Scientist: The target is a plasmid stabilization protein from Verrucomicrobiota: MSVEVFPAARERLIAIWQYTAETWGDEQADQYVGDLVAHARVLASRKPFWRPVKEHGFHGVFCSRFRHHHLFFREFPDGGIGVLSILHESMELPHRLKEDMGAE

The starting binder is a nanobody: EVQVVESGGGLVQPGGSLRLSCAASGFTFSYDLLGMAWYRQAPGNQHERVAIIYANGNTDYRDSVKGRFTISRDNAKNTGYLQMNSLKSEDTAVYYCATRLMDWGRSYTIPIYWGQGTQVTVSS

Computed backbone of the complex, before any changes:
Amino acid sequence: MSVEVFPAARERLIAIWQYTAETWGDEQADQYVGDLVAHARVLASRKPFWRPVKEHGFHGVFCSRFRHHHLFFREFPDGGIGVLSILHESMELPHRLKEDMGAE
Amino acid sequence: EVQVVESGGGLVQPGGSLRLSCAASGFTFSYDLLGMAWYRQAPGNQHERVAIIYANGNTDYRDSVKGRFTISRDNAKNTGYLQMNSLKSEDTAVYYCATRLMDWGRSYTIPIYWGQGTQVTVSS
């Protein structure tokens, strides 16, 4: 309702679940992904904590950190949130984000 | 409603083979598969995961079945399989299929759907 997860972000979230499940087990993967989604669902009410993506080409794109991942999103005109990508903190963020936004 | 139904169990001699099937139905467009797993439980024991196949096709196996069991999936039929070769008496158990999904249309939850179980008995 207040959050849409775009196709590239869906693929990222599935990969996060699988990596976590392979590394620490299914229960930990369920918990981490569940908490990550819960974070995304409250983003619209946390606008003072949004951080704009400052790199060139990302006008209107914001990020919010949850533990080891960054959620990248934009605001819709009706106040809803579209999640564009979810990237591990160790990734080359501008390049990976551009790839995911182009997949839309 | 998502439904999961196992089949293919039975009685087999040691060294024999069986192929278990896990048929899933009732998916909506809002689901993506995270993985499909086979569990087993013998009387008096805790259940244990035997094999899993993830959405990207990667697999993992319990050490005691490596090299003897093969998990696979037919996406067109929404059906998973467990090929069990070189069966031993210690493989005797009820085998359960568990299908784990991501539900994008219902609060972004991760439901698990279990089958009813199918008996595998390895006995001379």

Where do they meet?

Colleague: On a mostly helical face of the target. Its Val3, Val5, Leu13, Ile14, Trp17, Val33 and Val37 offer hydrophobic surface, alongside Arg10, Gln18, Asp26, Asp30 and Arg41. Numbering is sequential along each chain, with no antibody scheme. Every structure and outcome here is computed, and none is confirmed by experiment.

Scientist: The first round makes p.Tyr54Lys and p.Met102Phe in the binder. Tyr54 in CDR2 lies against target Trp17, Gln18 and Glu22, while Met102 in CDR3 grazes target Val33. Is the variant predicted to bind more poorly?

Colleague: Yes, far more poorly, so the starting design remains the template, our best so far. No reliable bound arrangement emerges, and neither replacement can be singled out.

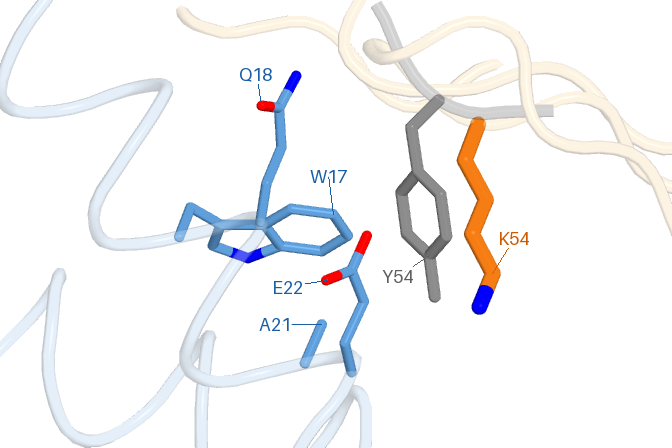
Binder p.Tyr54Lys near target Trp17, Gln18 and Glu22, with the old side chain gray, the new one orange and target residues blue. In every panel, a dashed line is a polar contact in that particular model; only those that persist from model to model count as bonds in the text.

Scientist: Binder Gly35 in CDR1 has no stable contact. Does p.Gly35Tyr weaken the modelled interaction?

Colleague: No, it is essentially unaffected, and the template stays. The tyrosine meets target Trp17 and hydrogen-bonds to target Asp26, but binder Arg100 stops packing against both, so gain and loss may cancel.

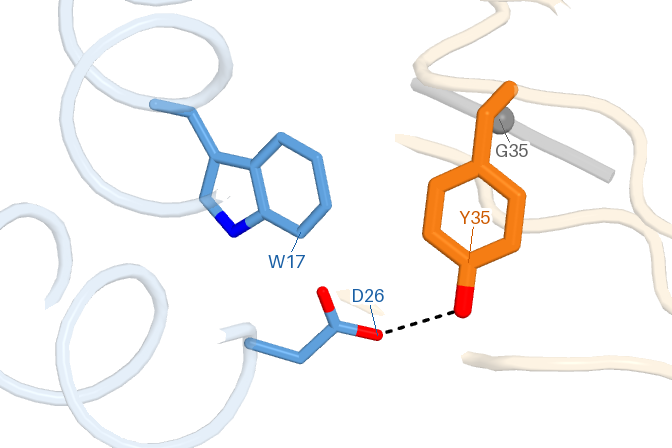
Binder p.Gly35Tyr near target Trp17 and Asp26.

Scientist: Next, p.Tyr54Gly removes the binder's ring beside target Trp17, and p.Ile110Leu alters a CDR3 residue resting on target Asp30 and Val33. Is the pair neutral?

Colleague: No, it is predicted to be very detrimental and is dropped. The binder cannot be placed confidently. Losing the ring's packing could matter, but so could the altered branching at 110.

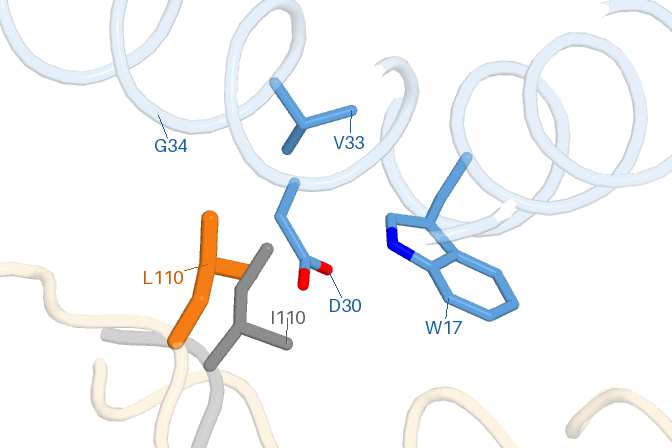
Binder p.Ile110Leu near target Asp30, Val33 and Gly34.

Scientist: In CDR3, Trp104 covers target Val5, Arg10, Leu13 and Ile14. Binder Tyr108 touches target Val5 and Val37 and hydrogen-bonds to the Val3 backbone. With p.Trp104Tyr and p.Tyr108Glu, would binding suffer?

Colleague: No, it is expected to hold steady, leaving the template unchanged. Tyr104 trades target Ile14 for Val37 and adds a backbone hydrogen bond with target Arg41, while Glu108 makes no lasting contact. The effects may offset each other.

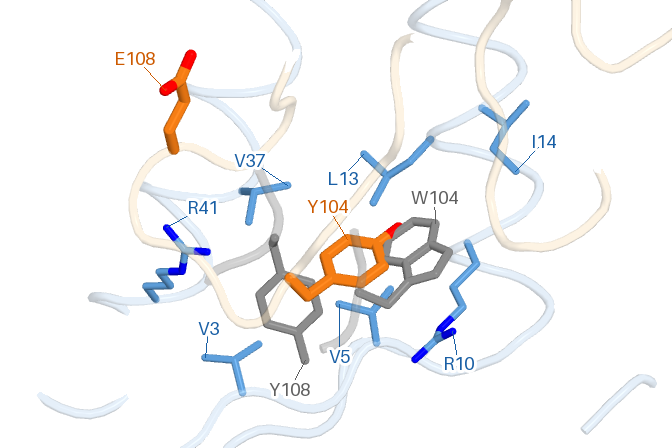
Binder p.Trp104Tyr and p.Tyr108Glu near target Val3, Val5, Arg10, Val37 and Arg41.

Scientist: Arg100 in CDR3 leans on target Trp17 and forms salt bridges with target Asp26 and Asp30. Is it true that p.Arg100Gly binds more poorly?

Colleague: Yes, predicted binding is far poorer, with no dependable placement, so arginine stays. Its positive charge probably anchors the loop to the acidic patch, and glycine may also loosen the backbone.

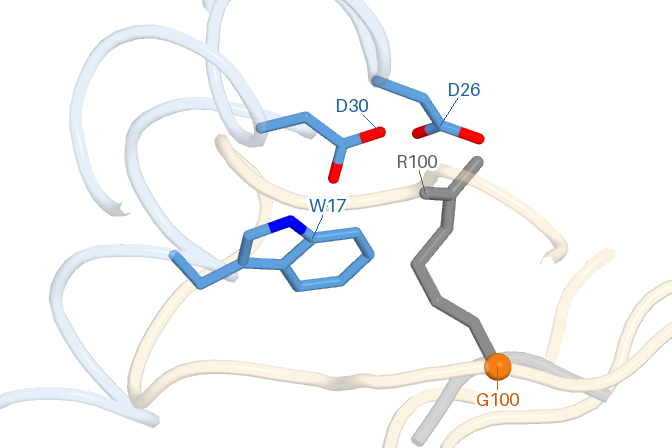
Binder p.Arg100Gly, overlaid on the template's pose, near target Trp17, Asp26 and Asp30.

Scientist: Back to binder Trp104, over target Val5, Arg10, Leu13 and Ile14. Does p.Trp104Leu weaken the interaction?

Colleague: No, the computed interaction tightens greatly, and this becomes the template. Leucine keeps the first three contacts and exchanges target Ile14 for Val37. Binder Asp32 gains a salt bridge to target Arg10 and binder Ile52 reaches target Trp17, though binder Tyr108 leaves target Val5. A smaller aliphatic side chain may let the whole binder settle better.

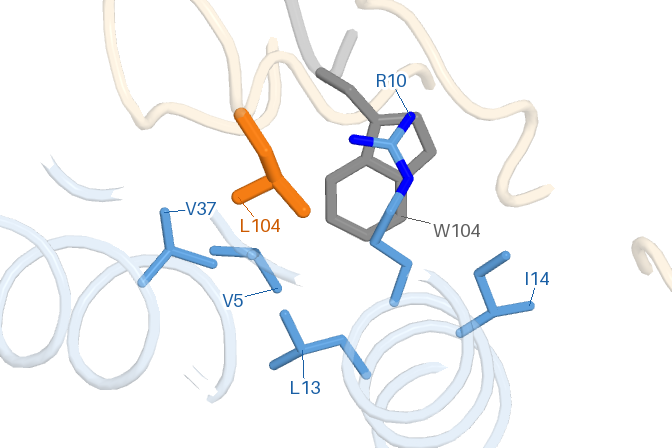
Binder p.Trp104Leu near target Val5, Arg10, Leu13, Ile14 and Val37.

Scientist: Binder Arg100 still bridges both target aspartates, and binder Tyr108 now touches target Val3, Val37 and Arg41. Is p.Arg100Ala with p.Tyr108Leu a neutral change?

Colleague: No, it is modelled as highly detrimental and is discarded. No convincing complex forms. Losing the salt bridges would fit the glycine result, although Leu108 may contribute.

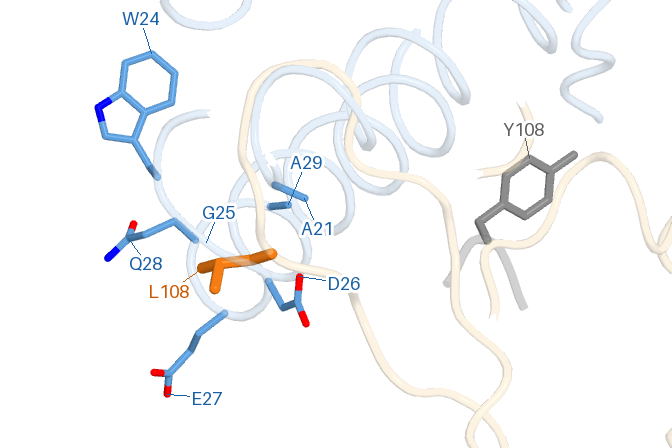
Binder p.Tyr108Leu, overlaid on the template's pose, with target Trp24, Asp26 and Glu27.

Scientist: Suppose p.Gly35Tyr returns at that contact-free binder position, together with p.Tyr54Ile, where the ring touches target Trp17, Gln18 and Glu22. Would binding suffer?

Colleague: No, predicted binding improves, and both join the template. Tyr35 meets target Trp17 and this time hydrogen-bonds to target Asp30, while Ile54 keeps target Trp17 and Gln18. Binder Ala55 and Asn56 reach target Ile14, and binder Tyr31 gains a backbone hydrogen bond with target Arg10 as binder Asp32 loses its salt bridge. Tyr35 alone is neutral on the earlier template, so the gain may come from Ile54 or from the combination.

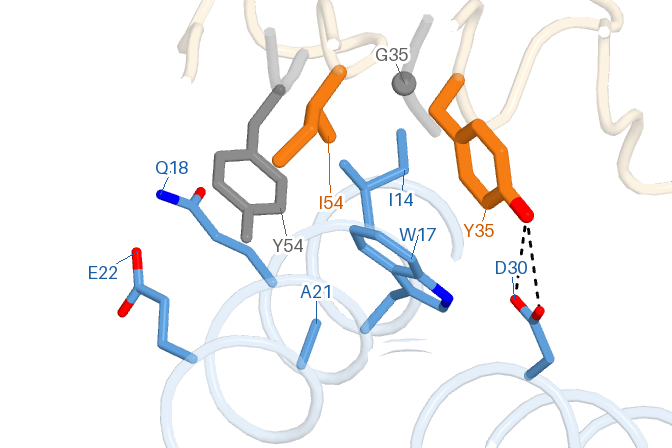
Binder p.Tyr54Ile and p.Gly35Tyr near target Ile14, Trp17, Gln18 and Asp30.

Scientist: Now p.Tyr31Glu changes that CDR1 partner of target Arg10, and p.Ile110Tyr changes the binder residue on target Asp30, Val33 and Gly34. Is this variant expected to bind less well?

Colleague: Yes, far less well, and neither is kept. Glu31 only brushes target Arg10. Tyr110 adds target Val37 and a hydrogen bond to Asp30, but binder Leu104 loses target Leu13. Either replacement could be disturbing the fit.

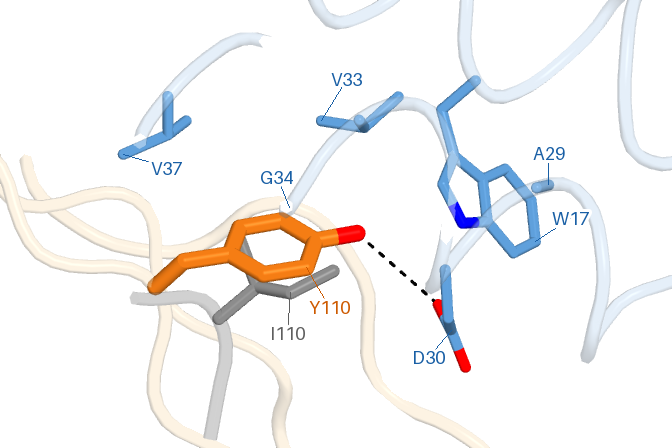
Binder p.Ile110Tyr near target Asp30, Val33, Gly34 and Val37.

Scientist: Binder Ile54 rests on target Trp17 and Gln18, and binder Tyr108 on target Val3 and Arg41. Do p.Ile54Phe and p.Tyr108Leu weaken the interaction?

Colleague: Yes, severely in the prediction, so the template stands. Phe54 adds target Ile14, but binder Asn56 and Asn58 lose contacts with target Gln18. Leu108 keeps its packing and gains a backbone hydrogen bond with target Arg41, yet lacks the one to Val3. Crowding in CDR2 or the missing hydroxyl could be responsible.

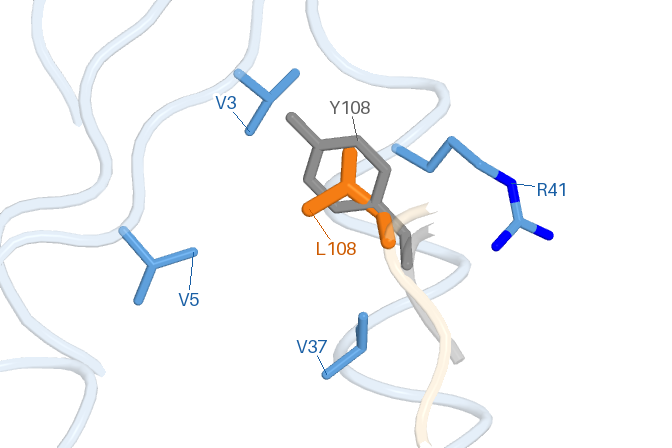
Binder p.Tyr108Leu near target Val3 and Arg41.

Scientist: Is p.Ile54Phe with p.Ile110Tyr neutral? Those binder isoleucines sit by target Trp17 and Val33, respectively.

Colleague: No, the computed effect is strongly detrimental, and both isoleucines stay. The rings retain the old contacts, but binder Tyr31, Leu34 and Ala55 lose contacts with target Arg10, Trp17 and Ile14, respectively. Extra bulk may shift the neighbouring loops.

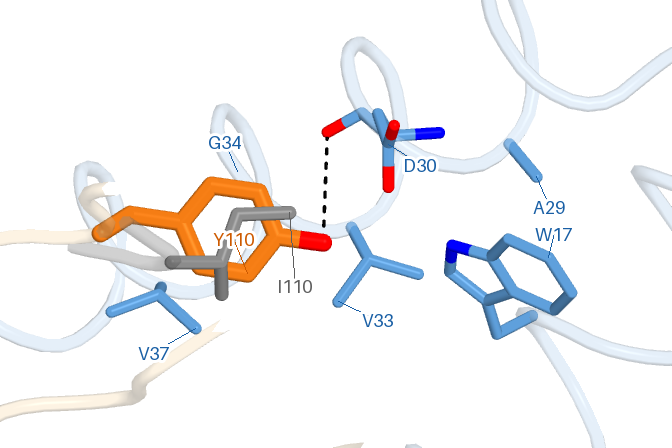
Binder p.Ile110Tyr near target Trp17, Asp30, Val33 and Gly34.

Scientist: Binder Ile52 in CDR2 touches target Trp17, and binder Arg100 now pairs with target Asp30. With p.Ile52Pro and p.Arg100Trp, would binding suffer?

Colleague: Yes, modelled binding suffers greatly, with no trustworthy placement, and the template holds. Charge is again lost at 100, though proline could also distort CDR2.

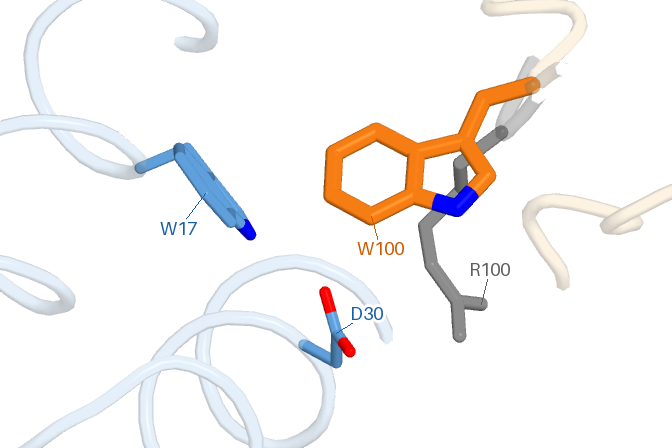
Binder p.Arg100Trp, overlaid on the template's pose, near target Trp17 and Asp30.

Scientist: Take p.Ile110Tyr alone, replacing the binder isoleucine against target Asp30, Val33 and Gly34. Does that bind more poorly than the template?

Colleague: Yes, it is predicted to be far worse and is set aside. Tyrosine adds target Val37, while binder Met102 loses target Ile14. The ring is probably too large to sit comfortably against this helix. That could account for both paired rounds containing it, leaving the effects of binder Glu31 and Phe54 unresolved.

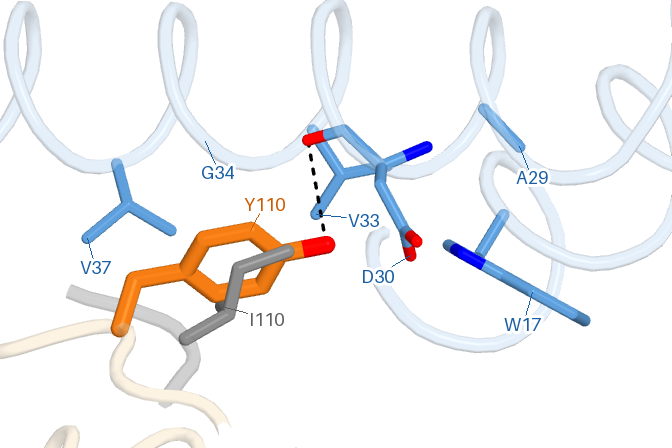
Binder p.Ile110Tyr near target Asp30, Val33, Gly34 and Val37.

Scientist: With binder Met102 now on target Arg10, Leu13 and Ile14, does p.Met102Leu weaken the interaction?

Colleague: No, the predicted interaction is essentially unaffected, and methionine stays. Leucine gives up target Ile14 but adds a backbone hydrogen bond with Arg10. Either hydrophobic side chain seems adequate.

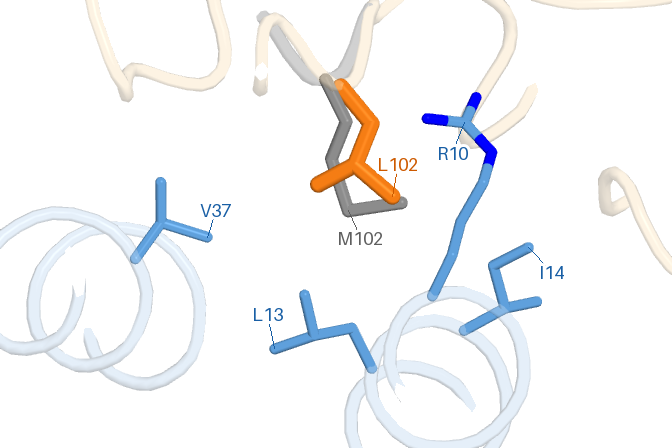
Binder p.Met102Leu near target Arg10, Leu13 and Ile14.

Scientist: Asn58 in CDR2 hydrogen-bonds to target Gln18, and Arg106 in CDR3 skims target Arg41. Are p.Asn58Leu and p.Arg106Tyr neutral together?

Colleague: Yes, neutral as computed, so neither is adopted. Leu58 touches target Gln18 without the hydrogen bond, and Tyr106 finds no regular partner. Both positions look peripheral.

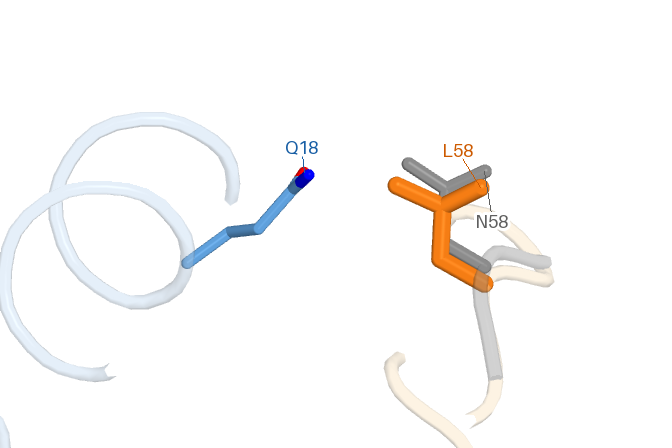
Binder p.Asn58Leu near target Gln18.

Scientist: Binder Tyr35 engages target Trp17 and Asp30, and binder Leu104 sits among target Val5, Arg10, Leu13 and Val37. Would binding suffer with p.Tyr35Phe and p.Leu104Tyr?

Colleague: Yes, it is expected to suffer badly, and both are dropped. The placement is uncertain. Phenylalanine lacks the hydrogen-bonding hydroxyl and tyrosine restores bulk at 104, so either may be at fault.

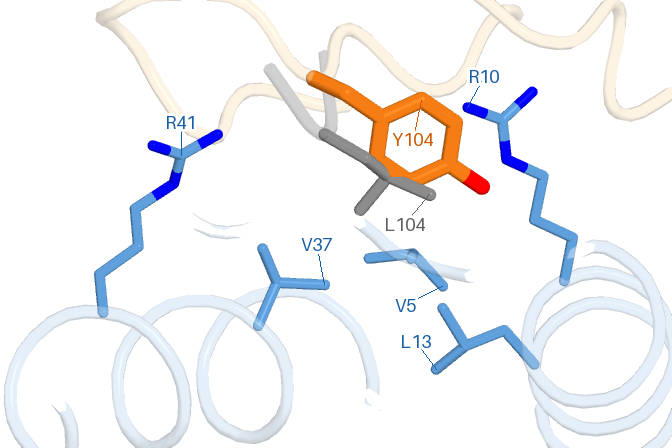
Binder p.Leu104Tyr near target Val5, Arg10, Leu13 and Val37.

Scientist: And p.Tyr35Pro, replacing that same partner of target Trp17 and Asp30? Does it bind more poorly?

Colleague: Yes, predicted binding falls sharply, with no well-defined complex, so tyrosine stays. Since glycine is tolerated here in earlier templates, proline probably strains the backbone besides removing contacts.

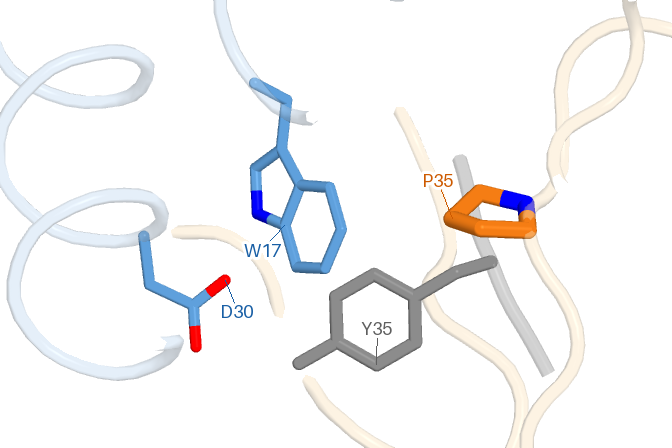
Binder p.Tyr35Pro near target Trp17 and Asp30.

Scientist: Which design comes out best?

Colleague: The one carrying p.Gly35Tyr, p.Tyr54Ile and p.Trp104Leu, with a confidently modelled interface and far better predicted binding than the start: EVQVVESGGGLVQPGGSLRLSCAASGFTFSYDLLYMAWYRQAPGNQHERVAIIIANGNTDYRDSVKGRFTISRDNAKNTGYLQMNSLKSEDTAVYYCATRLMDLGRSYTIPIYWGQGTQVTVSS

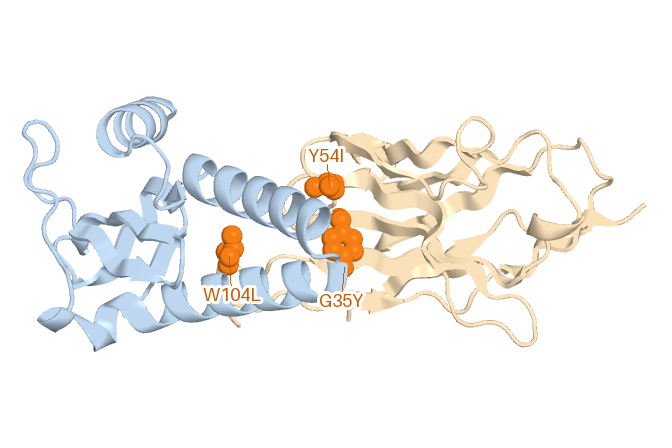
The final complex, with the target pale blue, the binder pale orange and side chains differing from the start as orange spheres.

Scientist: What does this target want from a binder?

Colleague: The predictions favor compact aliphatic side chains in CDR3: leucine at 104 among target Val5, Leu13 and Val37, and isoleucine at 110 against target Val33 and Gly34. They favor arginine at 100 facing target Asp30, and binder Tyr35 and Ile54 together around target Trp17. The binder appears to tolerate leucine at 102, and leucine at 58 paired with tyrosine at 106. The predictions disfavor tyrosine at 110, tryptophan at 104, proline at 35 and the loss of binder Arg100.